The residue to understand first at this site is an aspartate in a target loop, just past the end of a mostly nonpolar strand. It is a charged spot beside greasy neighbours, and the starting binder's third loop wraps around it. The target is ribonuclease HII from Caldicellulosiruptor bescii, an enzyme that cuts the RNA strand of RNA-DNA hybrids. The binder is a nanobody.

Every structure and every verdict here is computed; no experiment stands behind any of them.

Target, ribonuclease HII: MRLSEDENYFEIEEKLLNEGYRFICGVDEAGRGPLAGPVFAAAVVMDRKRIIEGVRDSKKLTPKKREKLFEEIIKESIAYSVAMVDSKVIDEININNATFLAMKNAIENLKIEPDIVLVDGYKIPNLGFNQRAIIKGDRKSYSIACASILAKVSRDRYIVEISSKYPLYKFEKHKGYGTKEHIEILQKYGPCEIHRISFLKNILSL

Starting nanobody: QVQLVESGGGLVQVGGSLRLSCVVSGSVFSLANIGWYRQAPGKRREMVADIIVPGYYDYAGSVKGRFTISRDNAKKTSYLQMNNVKPEDTGVYYCRLNYNEPYWGQGTQVTVSS

The two are predicted to dock like this:
Amino acid sequence: MRLSEDENYFEIEEKLLNEGYRFICGVDEAGRGPLAGPVFAAAVVMDRKRIIEGVRDSKKLTPKKREKLFEEIIKESIAYSVAMVDSKVIDEININNATFLAMKNAIENLKIEPDIVLVDGYKIPNLGFNQRAIIKGDRKSYSIACASILAKVSRDRYIVEISSKYPLYKFEKHKGYGTKEHIEILQKYGPCEIHRISFLKNILSL
Amino acid sequence: QVQLVESGGGLVQVGGSLRLSCVVSGSVFSLANIGWYRQAPGKRREMVADIIVPGYYDYAGSVKGRFTISRDNAKKTSYLQMNNVKPEDTGVYYCRLNYNEPYWGQGTQVTVSS
């Protein structure tokens, strides 16, 4: 029997519900790759009674569609949380550990206790909850896909807000990613406070 | 080294207004994820108003239309404007900032009297 793509998308959650789990939390991050700004994570527990259409592949959505889904996900969630770790901490503990810290903080700040956490990628060290890591989880889990949208929109809005303090770098355009424009500005003017200095070794000859 | 200090609490009559302030000190780039919580006697601490991200505010149902959260990033200060207060608004009010880790203030008492 062949399942529809939508049925496969919710299959993990259905199996967990059948196993007796009730509060299934999805967790994902945004902003591991940028040269500047924080890494964000979001944790969300969605209501099984309502499936929000179009949450898959958040990177392919227009900014306006992603913003609308963000509001729908929060409205329909049982619980959600957003957390961030700034560039200075990223430089101190590296991007992998900073990402895990953001994820852990998001989960621990949920207003309800999840029964199980579905994590995009790898298991979170020292997490006090049942967890299951899912490689490419934002493509395989509805819960993780919802978390992906929350993390992405949250980071993008934060970067746009903070960009006004650093207008030279035009962060509102590239969100801190290493575009040609961003790298040219970096090479000409150097980094600012929100740059991840540990990421800039090969870009700068200083 | 991040510290949050609330102020502006006190005694207020039913139907009155009060404005709480939370000053944030320390090395932070933005107050993007700051909020207000309260704890009534014998109850759990609950969210009152929260800035989830720039441009998205969340309010407890019991305070919608009466309370307004705001912030001034330049002054590193968040405000909670409390209008048309009710006896059930009595409690200790805390500000919270999620920045690298959660930070809490010490709280300010609000007492609504008839």

Numbering runs sequentially along each chain shown, so it won't match antibody schemes. The aspartate is target Asp86. In the starting model, binder Tyr99 and Asn100 (CDR3) both pack against it and hydrogen-bond to it. CDR2 lies on target helices around Phe70, Arg157 and Glu161, while CDR1 reaches Tyr158 and Glu161.

### Trial 1: G55E

The G55E variant of this binder is predicted to bind the target far less tightly than the current lead, which here is the starting design. Gly55 sits in CDR2 and makes only slight contact with target Arg157. The model can't place the variant reliably, so Glu55 has no contacts to read. An acid near an arginine sounds attractive, but a likely problem is the bulk added where glycine had no side chain. The lead is unchanged.

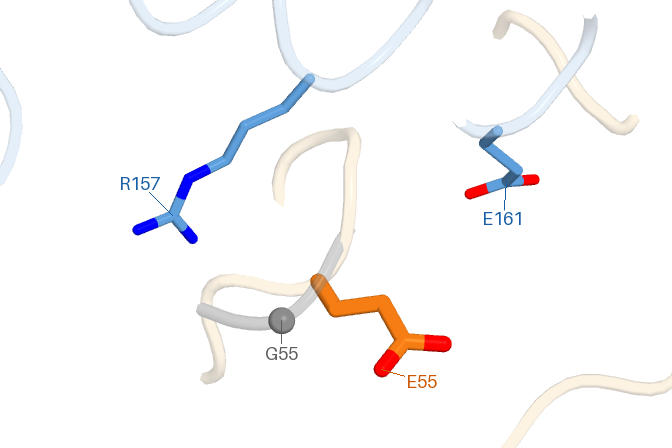
G55E, with the variant laid onto the earlier design's pose: old side chain gray, new one orange, target Arg157 and Glu161 blue. Each close-up shows one of several predicted models, with close polar atoms joined by dashes; the text follows the consensus of the predictions, so the two can differ.

### Trial 2: P54R

With P54R, the predicted association of this binder with the target seems to deteriorate badly. Pro54, also in CDR2, packs on target Arg157, Tyr158 and Glu161, and its backbone hydrogen-bonds to Arg157. The variant's placement is too uncertain to show what Arg54 does. Trading a compact, nonpolar proline for a long, charged chain probably costs that snug fit. The starting design still leads.

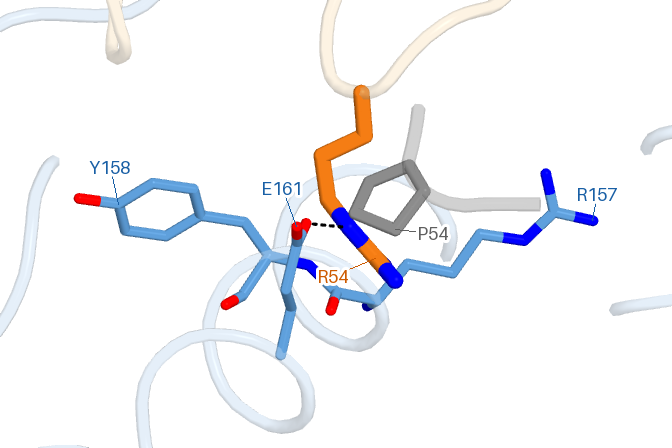
P54R beside target Arg157, Tyr158 and Glu161.

### Trial 3: R96D/N98R

R96D/N98R may render the binder, relative to the current lead, less potent at binding the target, by a plain margin in the prediction. Both positions are in CDR3. Arg96 hydrogen-bonds to target Asn109, and Asp96 holds no lasting contact. Asn98 only grazes Val82, Met84 and Asn109, and Arg98 does little more. The lost Asn109 bond may matter, but the two swaps aren't separated here. The lead stays put.

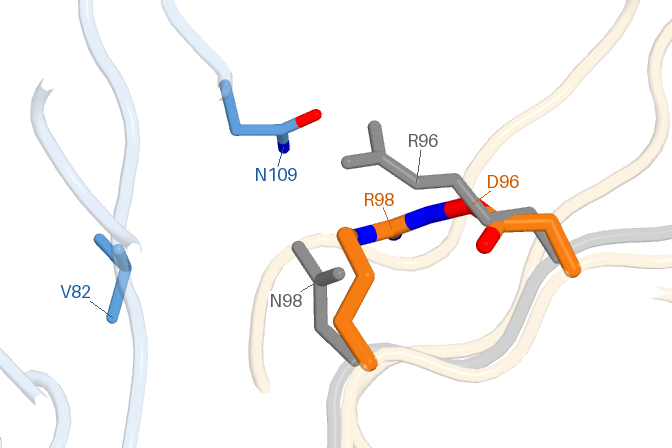
R96D and N98R near target Val82 and Asn109.

### Trial 4: N100Y/E101N

Carrying N100Y/E101N, the binder is probably a much weaker binder than the current lead, according to the model. Asn100 is the busiest CDR3 residue: it pairs backbone to backbone with target Met84, hydrogen-bonds to Asp86 through its side chain, and reaches Asn105 through its backbone. Neighbouring Glu101 barely meets Asn105. Neither new residue can be placed with confidence. Tyrosine's size is a plausible problem in so closely held a spot, though E101N could contribute. Nothing is carried forward.

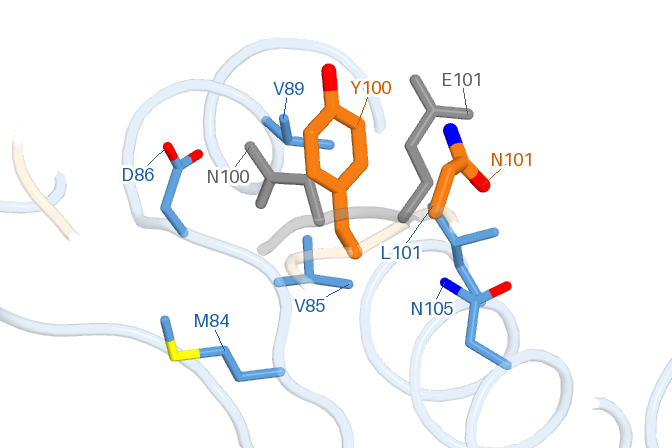
N100Y and E101N near target Met84, Val85, Asp86, Val89, Leu101 and Asn105.

### Trial 5: Y99G

The Y99G variant of this binder is predicted to bind the target far less tightly than the current lead. Tyr99 packs on target Met84 and Asp86 and hydrogen-bonds to Asp86. Glycine has no side chain to do either job, which probably explains much of the drop, although the variant has no dependable pose to check. The starting design remains the lead.

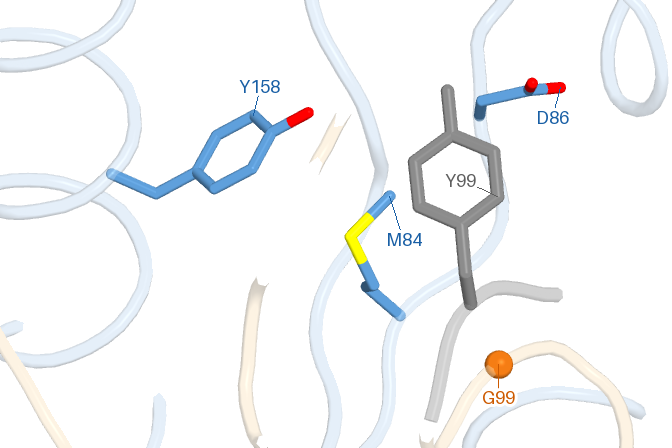
Y99G, with the variant laid onto the earlier design's pose, near target Met84, Asp86 and Tyr158.

### Trial 6: Y56L

With Y56L, the predicted association of this binder with the target seems to improve, by a plain margin. In CDR2, Tyr56 packs on target Phe70, Glu71 and Ile74. Leu56 keeps Phe70 and Ile74, drops Glu71 and picks up Tyr80. A nonpolar side chain probably suits this greasy patch better.

The surroundings shift too. Binder Ile52 now also packs on Val82, and Asp58 exchanges its hydrogen bond to Tyr80 for a salt bridge with Lys111. Val53 loses Phe70 and Arg157, keeping Ser154. Y56L is carried forward as the current lead.

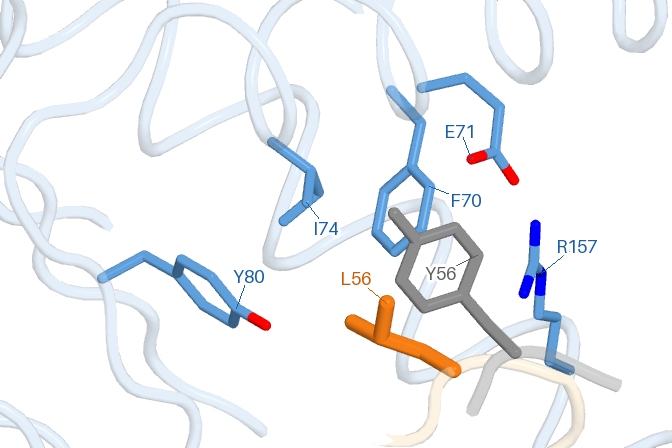
Y56L among target Phe70, Glu71, Ile74, Tyr80 and Arg157.

### Trial 7: V53P

V53P may render the binder, relative to the current lead, far less potent at binding the target, as modelled. Val53 in CDR2 packs on target Ser154. With proline the model finds no trustworthy arrangement, so the loss can't be traced to a particular contact. Proline's rigid ring restricts the backbone, and that may not suit this loop position. The Y56L design still leads.

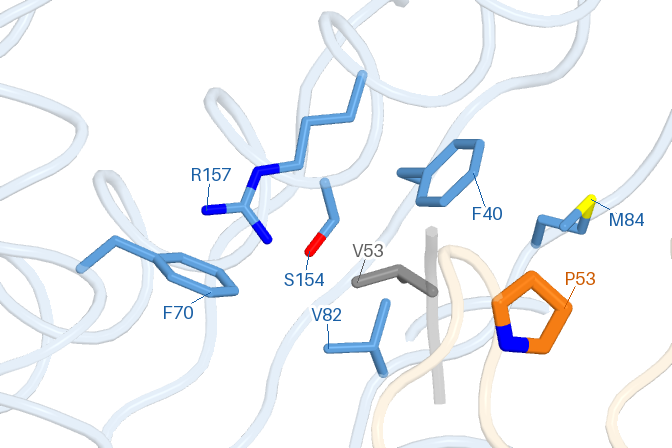
V53P near target Phe40, Phe70, Val82, Met84, Ser154 and Arg157.

### Trial 8: V53A/N100Y

Carrying V53A/N100Y, the binder is probably a much weaker binder than the current lead, on the model's reading. Val53 packs on target Ser154. Asn100 holds Met84, Asp86 and Asn105 as before, and in this lead it also packs on Val89. Neither replacement has a reliable position. Alanine offers less surface and tyrosine is much bulkier than asparagine, so either could hurt; the pair can't say which does. The lead is unchanged.

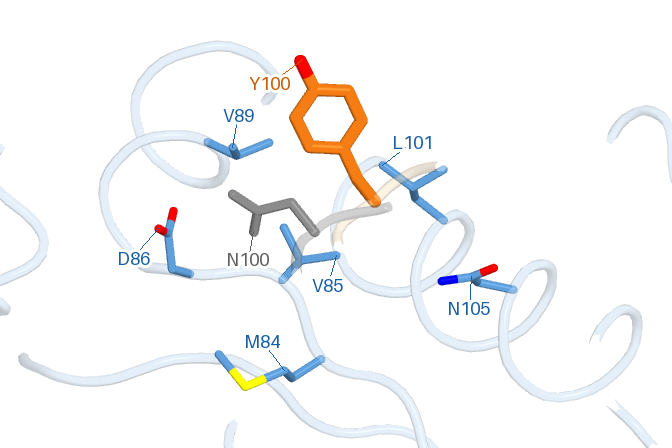
N100Y near target Met84, Val85, Asp86, Val89, Leu101 and Asn105.

### Trial 9: N100F

The N100F variant of this binder is predicted to bind the target far less tightly than the current lead. This time position 100 changes alone. Phenylalanine can't replace the asparagine side chain's hydrogen bonds to target Asp86, and it is much larger. Either could explain the loss, but the model settles on no clear pose for Phe100. Y56L stays the only swap in the lead.

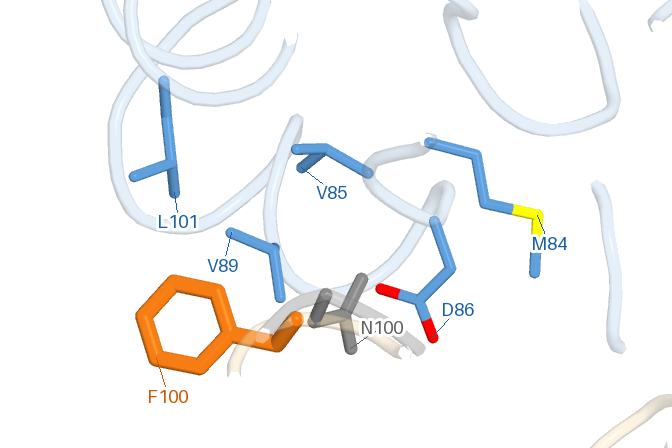
N100F near target Met84, Val85, Asp86, Val89 and Leu101.

### Trial 10: P54D

With P54D, the predicted association of this binder with the target seems to deteriorate badly. Pro54 still packs on target Arg157, Tyr158 and Glu161. An aspartate could in principle attract Arg157, but Glu161 is close by and carries the same charge as the newcomer. As with arginine here, a compact nonpolar residue gives way to a charged one, and the pose can't be trusted. The lead holds its place.

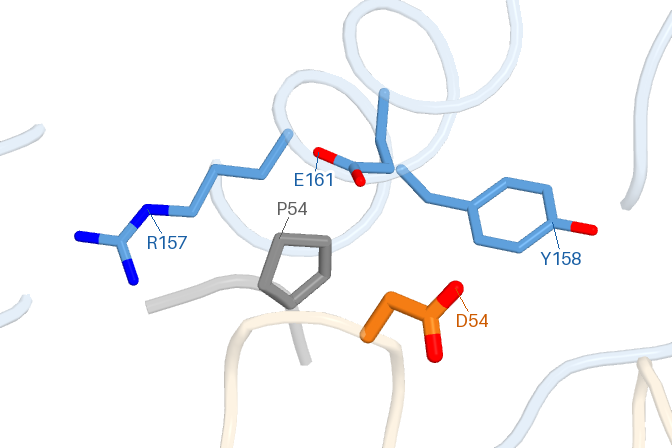
P54D beside target Arg157, Tyr158 and Glu161.

### Trial 11: G55A

G55A may render the binder, relative to the current lead, less potent at binding the target, a plain drop in the prediction. Even this small side chain comes with a shifted pose, and Ala55 keeps no lasting contact. Binder Phe29 loses target Glu193 and Ile194, and Ala32 loses Tyr158. Leu31 gains Tyr158 and Ile162, while Arg44 gains a salt bridge with Glu113. Those gains don't appear to compensate. Position 55 may simply have little room for a side chain. The swap isn't kept.

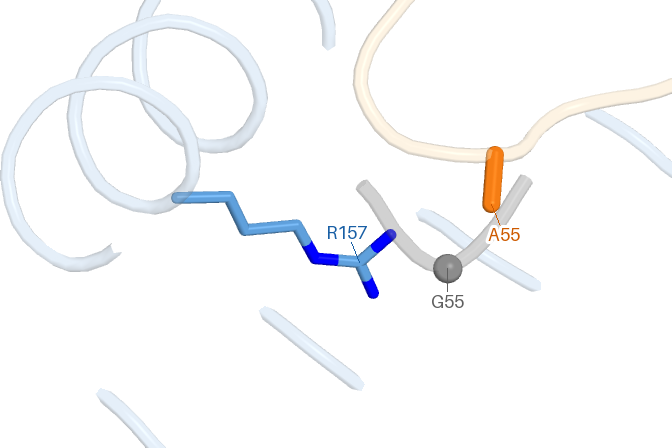
G55A near target Arg157.

### Trial 12: N100S

Carrying N100S, the binder is probably a weaker binder than the current lead, by a plain margin as computed. Ser100 keeps the side-chain hydrogen bonds to target Asp86 and its backbone, and packs on Val85 and Val89. But the backbone links to Met84 and Asn105 are gone. Nearby, Arg96 loses Asn109, Asn98 loses the Val82 backbone, and Tyr99 loses its hydrogen bond to Asp86. Serine is polar but shorter, so it probably fills the spot less well. The lead remains as it was.

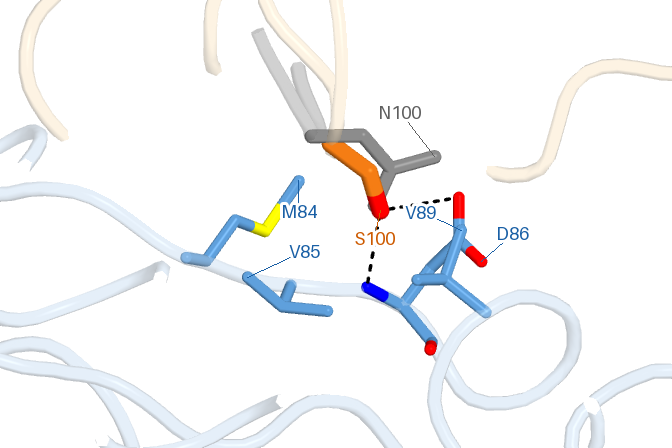
N100S near target Met84, Val85, Asp86 and Val89.

### Trial 13: G55L

The G55L variant of this binder is predicted to bind the target far less tightly than the current lead. Gly55 has only a light touch on target Arg157, so there is little contact to lose. The larger leucine is probably hard to accommodate, in line with the other side chains tried here, though no dependable pose confirms it. No change to the lead.

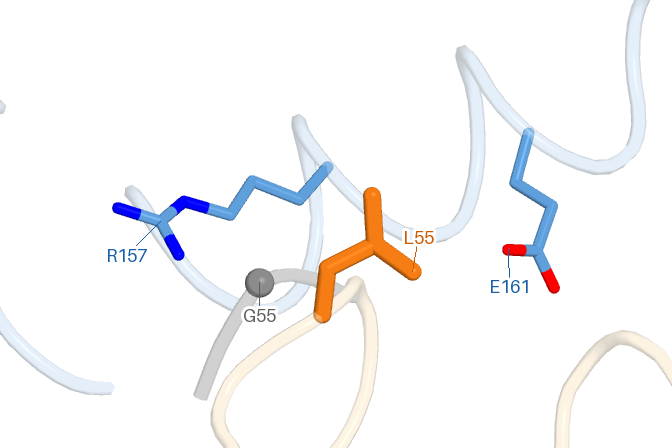
G55L, with the variant laid onto the earlier design's pose, near target Arg157 and Glu161.

### Trial 14: N100D

With N100D, the predicted association of this binder with the target seems to deteriorate badly. Asp100 is close in size to asparagine but negatively charged, and it sits near target Asp86. Repulsion is the likely reason. The hydrogen bonds to Asp86 and the backbone pairing with Met84 disappear; packing on Val89 and the backbone bond to Asn105 survive. Binder Asn98 also loses the Val82 backbone. The lead keeps Asn100.

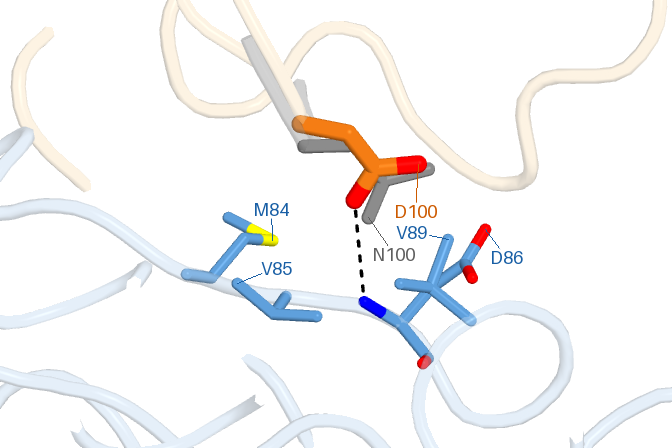
N100D near target Met84, Val85, Asp86 and Val89.

### Trial 15: G55W/D58V

G55W/D58V may render the binder, relative to the current lead, far less potent at binding the target, in the model's estimate. Tryptophan is the bulkiest side chain there is, placed where glycine barely meets Arg157. Valine has no charge, so it can't keep Asp58's salt bridge with target Lys111. Both are plausible costs, but they arrive together and the pose is unreliable. The lead stands.

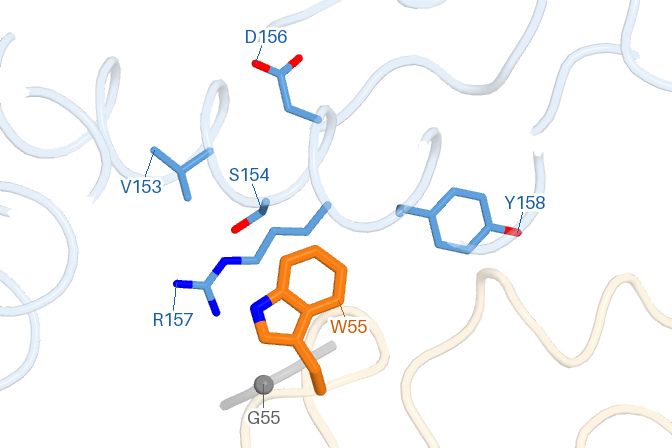
G55W, with the variant laid onto the earlier design's pose, near target Val153, Ser154, Asp156, Arg157 and Tyr158.

### Trial 16: P54F

Carrying P54F, the binder is probably a weaker binder than the current lead, by a plain margin in the prediction. Phe54 keeps the backbone hydrogen bond to target Arg157 but loses the packing on Arg157, Tyr158 and Glu161. Val53 gains packing on Arg157, apparently too little to make up for it. So being nonpolar isn't enough here; proline's compact shape probably matters too. Pro54 stays.

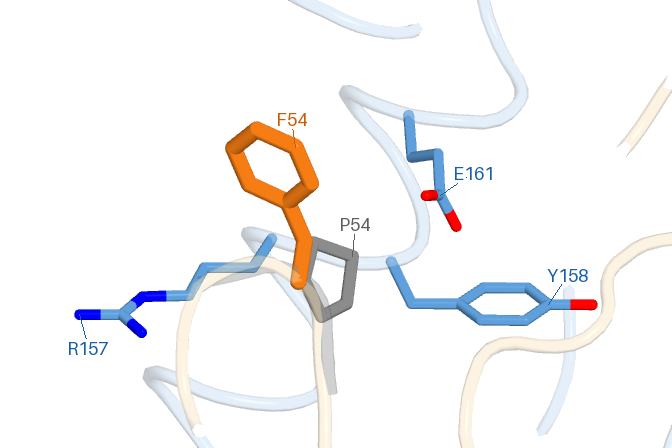
P54F beside target Arg157, Tyr158 and Glu161.

### Trial 17: F29L/V53I

The F29L/V53I variant of this binder is predicted to bind the target more tightly than the current lead, by a plain margin. In CDR1, Phe29 packs on target Glu193 and Ile194; Leu29 packs on Ile162 instead, and the backbone bond to Lys165 stays. In CDR2, Ile53 keeps Ser154 and adds Phe70 and Arg157. The larger nonpolar side chain at 53 may help, but the swaps aren't tested apart. Pro54 loses Tyr158 and Asn98 loses the Val82 backbone along the way. Both swaps join Y56L in the new current lead.

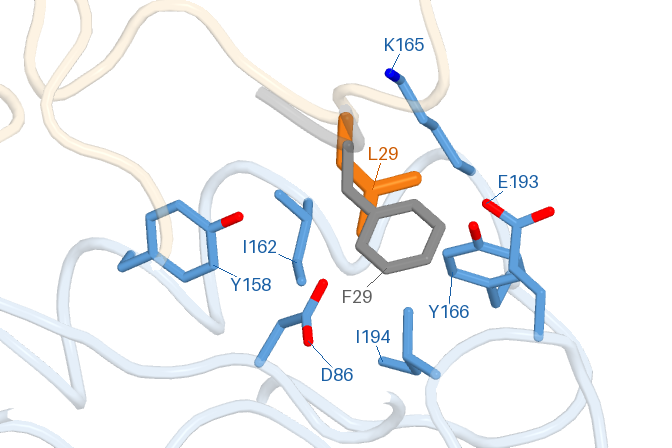
F29L near target Asp86, Tyr158, Ile162, Lys165, Tyr166, Glu193 and Ile194.

### Trial 18: N98L

With N98L, the predicted association of this binder with the target seems to improve, again plainly. Asn98 makes only light contact with target Met84 and Asn109. Leu98 packs on Ala83, Asn105 and Asn109, so a nonpolar side chain probably uses this part of the surface better. Ile53 gives up Arg157 in exchange. N98L is carried forward.

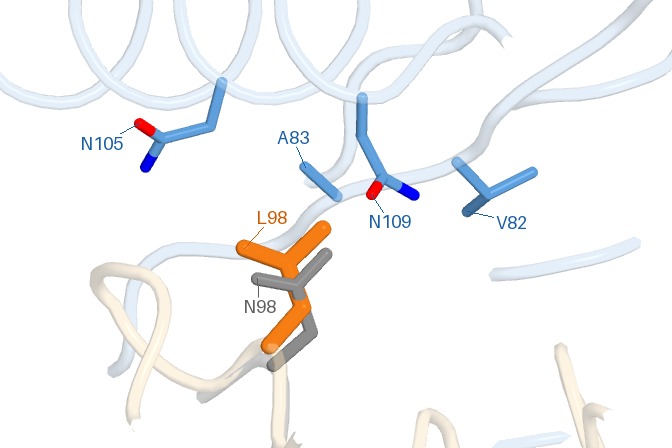
N98L near target Val82, Ala83, Asn105 and Asn109.

### Where it ends up

The overall best is the design from this last trial, carrying F29L, V53I, Y56L and N98L. It is predicted to bind far better than the starting nanobody, and the model is confident of its interface.

Final nanobody: QVQLVESGGGLVQVGGSLRLSCVVSGSVLSLANIGWYRQAPGKRREMVADIIIPGLYDYAGSVKGRFTISRDNAKKTSYLQMNNVKPEDTGVYYCRLLYNEPYWGQGTQVTVSS

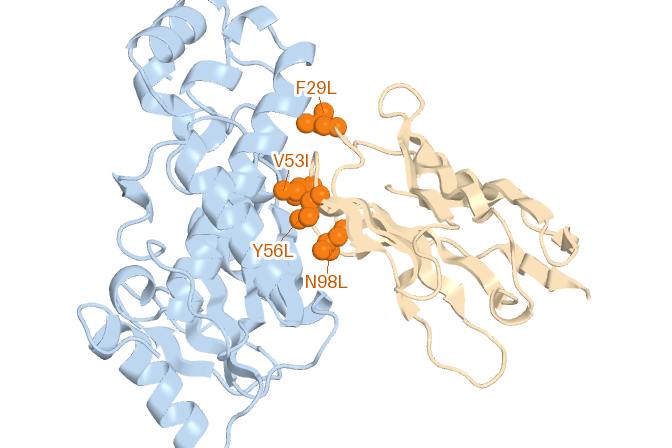
The whole final complex, target pale blue and binder pale orange, with the side chains that differ from the start as orange spheres.

### What this target wants from a binder

Around target Asp86, the predictions favor Asn100: a neutral, polar side chain of that size, with its backbone on Met84 and Asn105. Avoid acid here, and avoid large aromatics. Serine falls short as well. Keep Tyr99 beside it; glycine is the only alternative tried.

On the helix with Arg157, Tyr158 and Glu161, they favor compact Pro54, not a charged residue or phenylalanine. Leave position 55 as glycine: every side chain tried there does worse, though tryptophan came with a second swap.

For the greasy patch at Phe70, Ile74 and Tyr80, they favor leucine at 56. Isoleucine at 53 looks good beside it, but its benefit is tied to F29L. Proline at 53 is best avoided; alanine was tried only alongside N100Y. Leu29 makes no listed contact in the final model, so its own value is unclear.

At 98, leucine over Ala83, Asn105 and Asn109 is favored. Arg96 hydrogen-bonds to Asn109 and seems worth keeping, though its only replacement came with another swap. Finally, an acid facing Lys111 makes sense: Asp50 forms that salt bridge in the final model, as Asp58 does in an earlier one.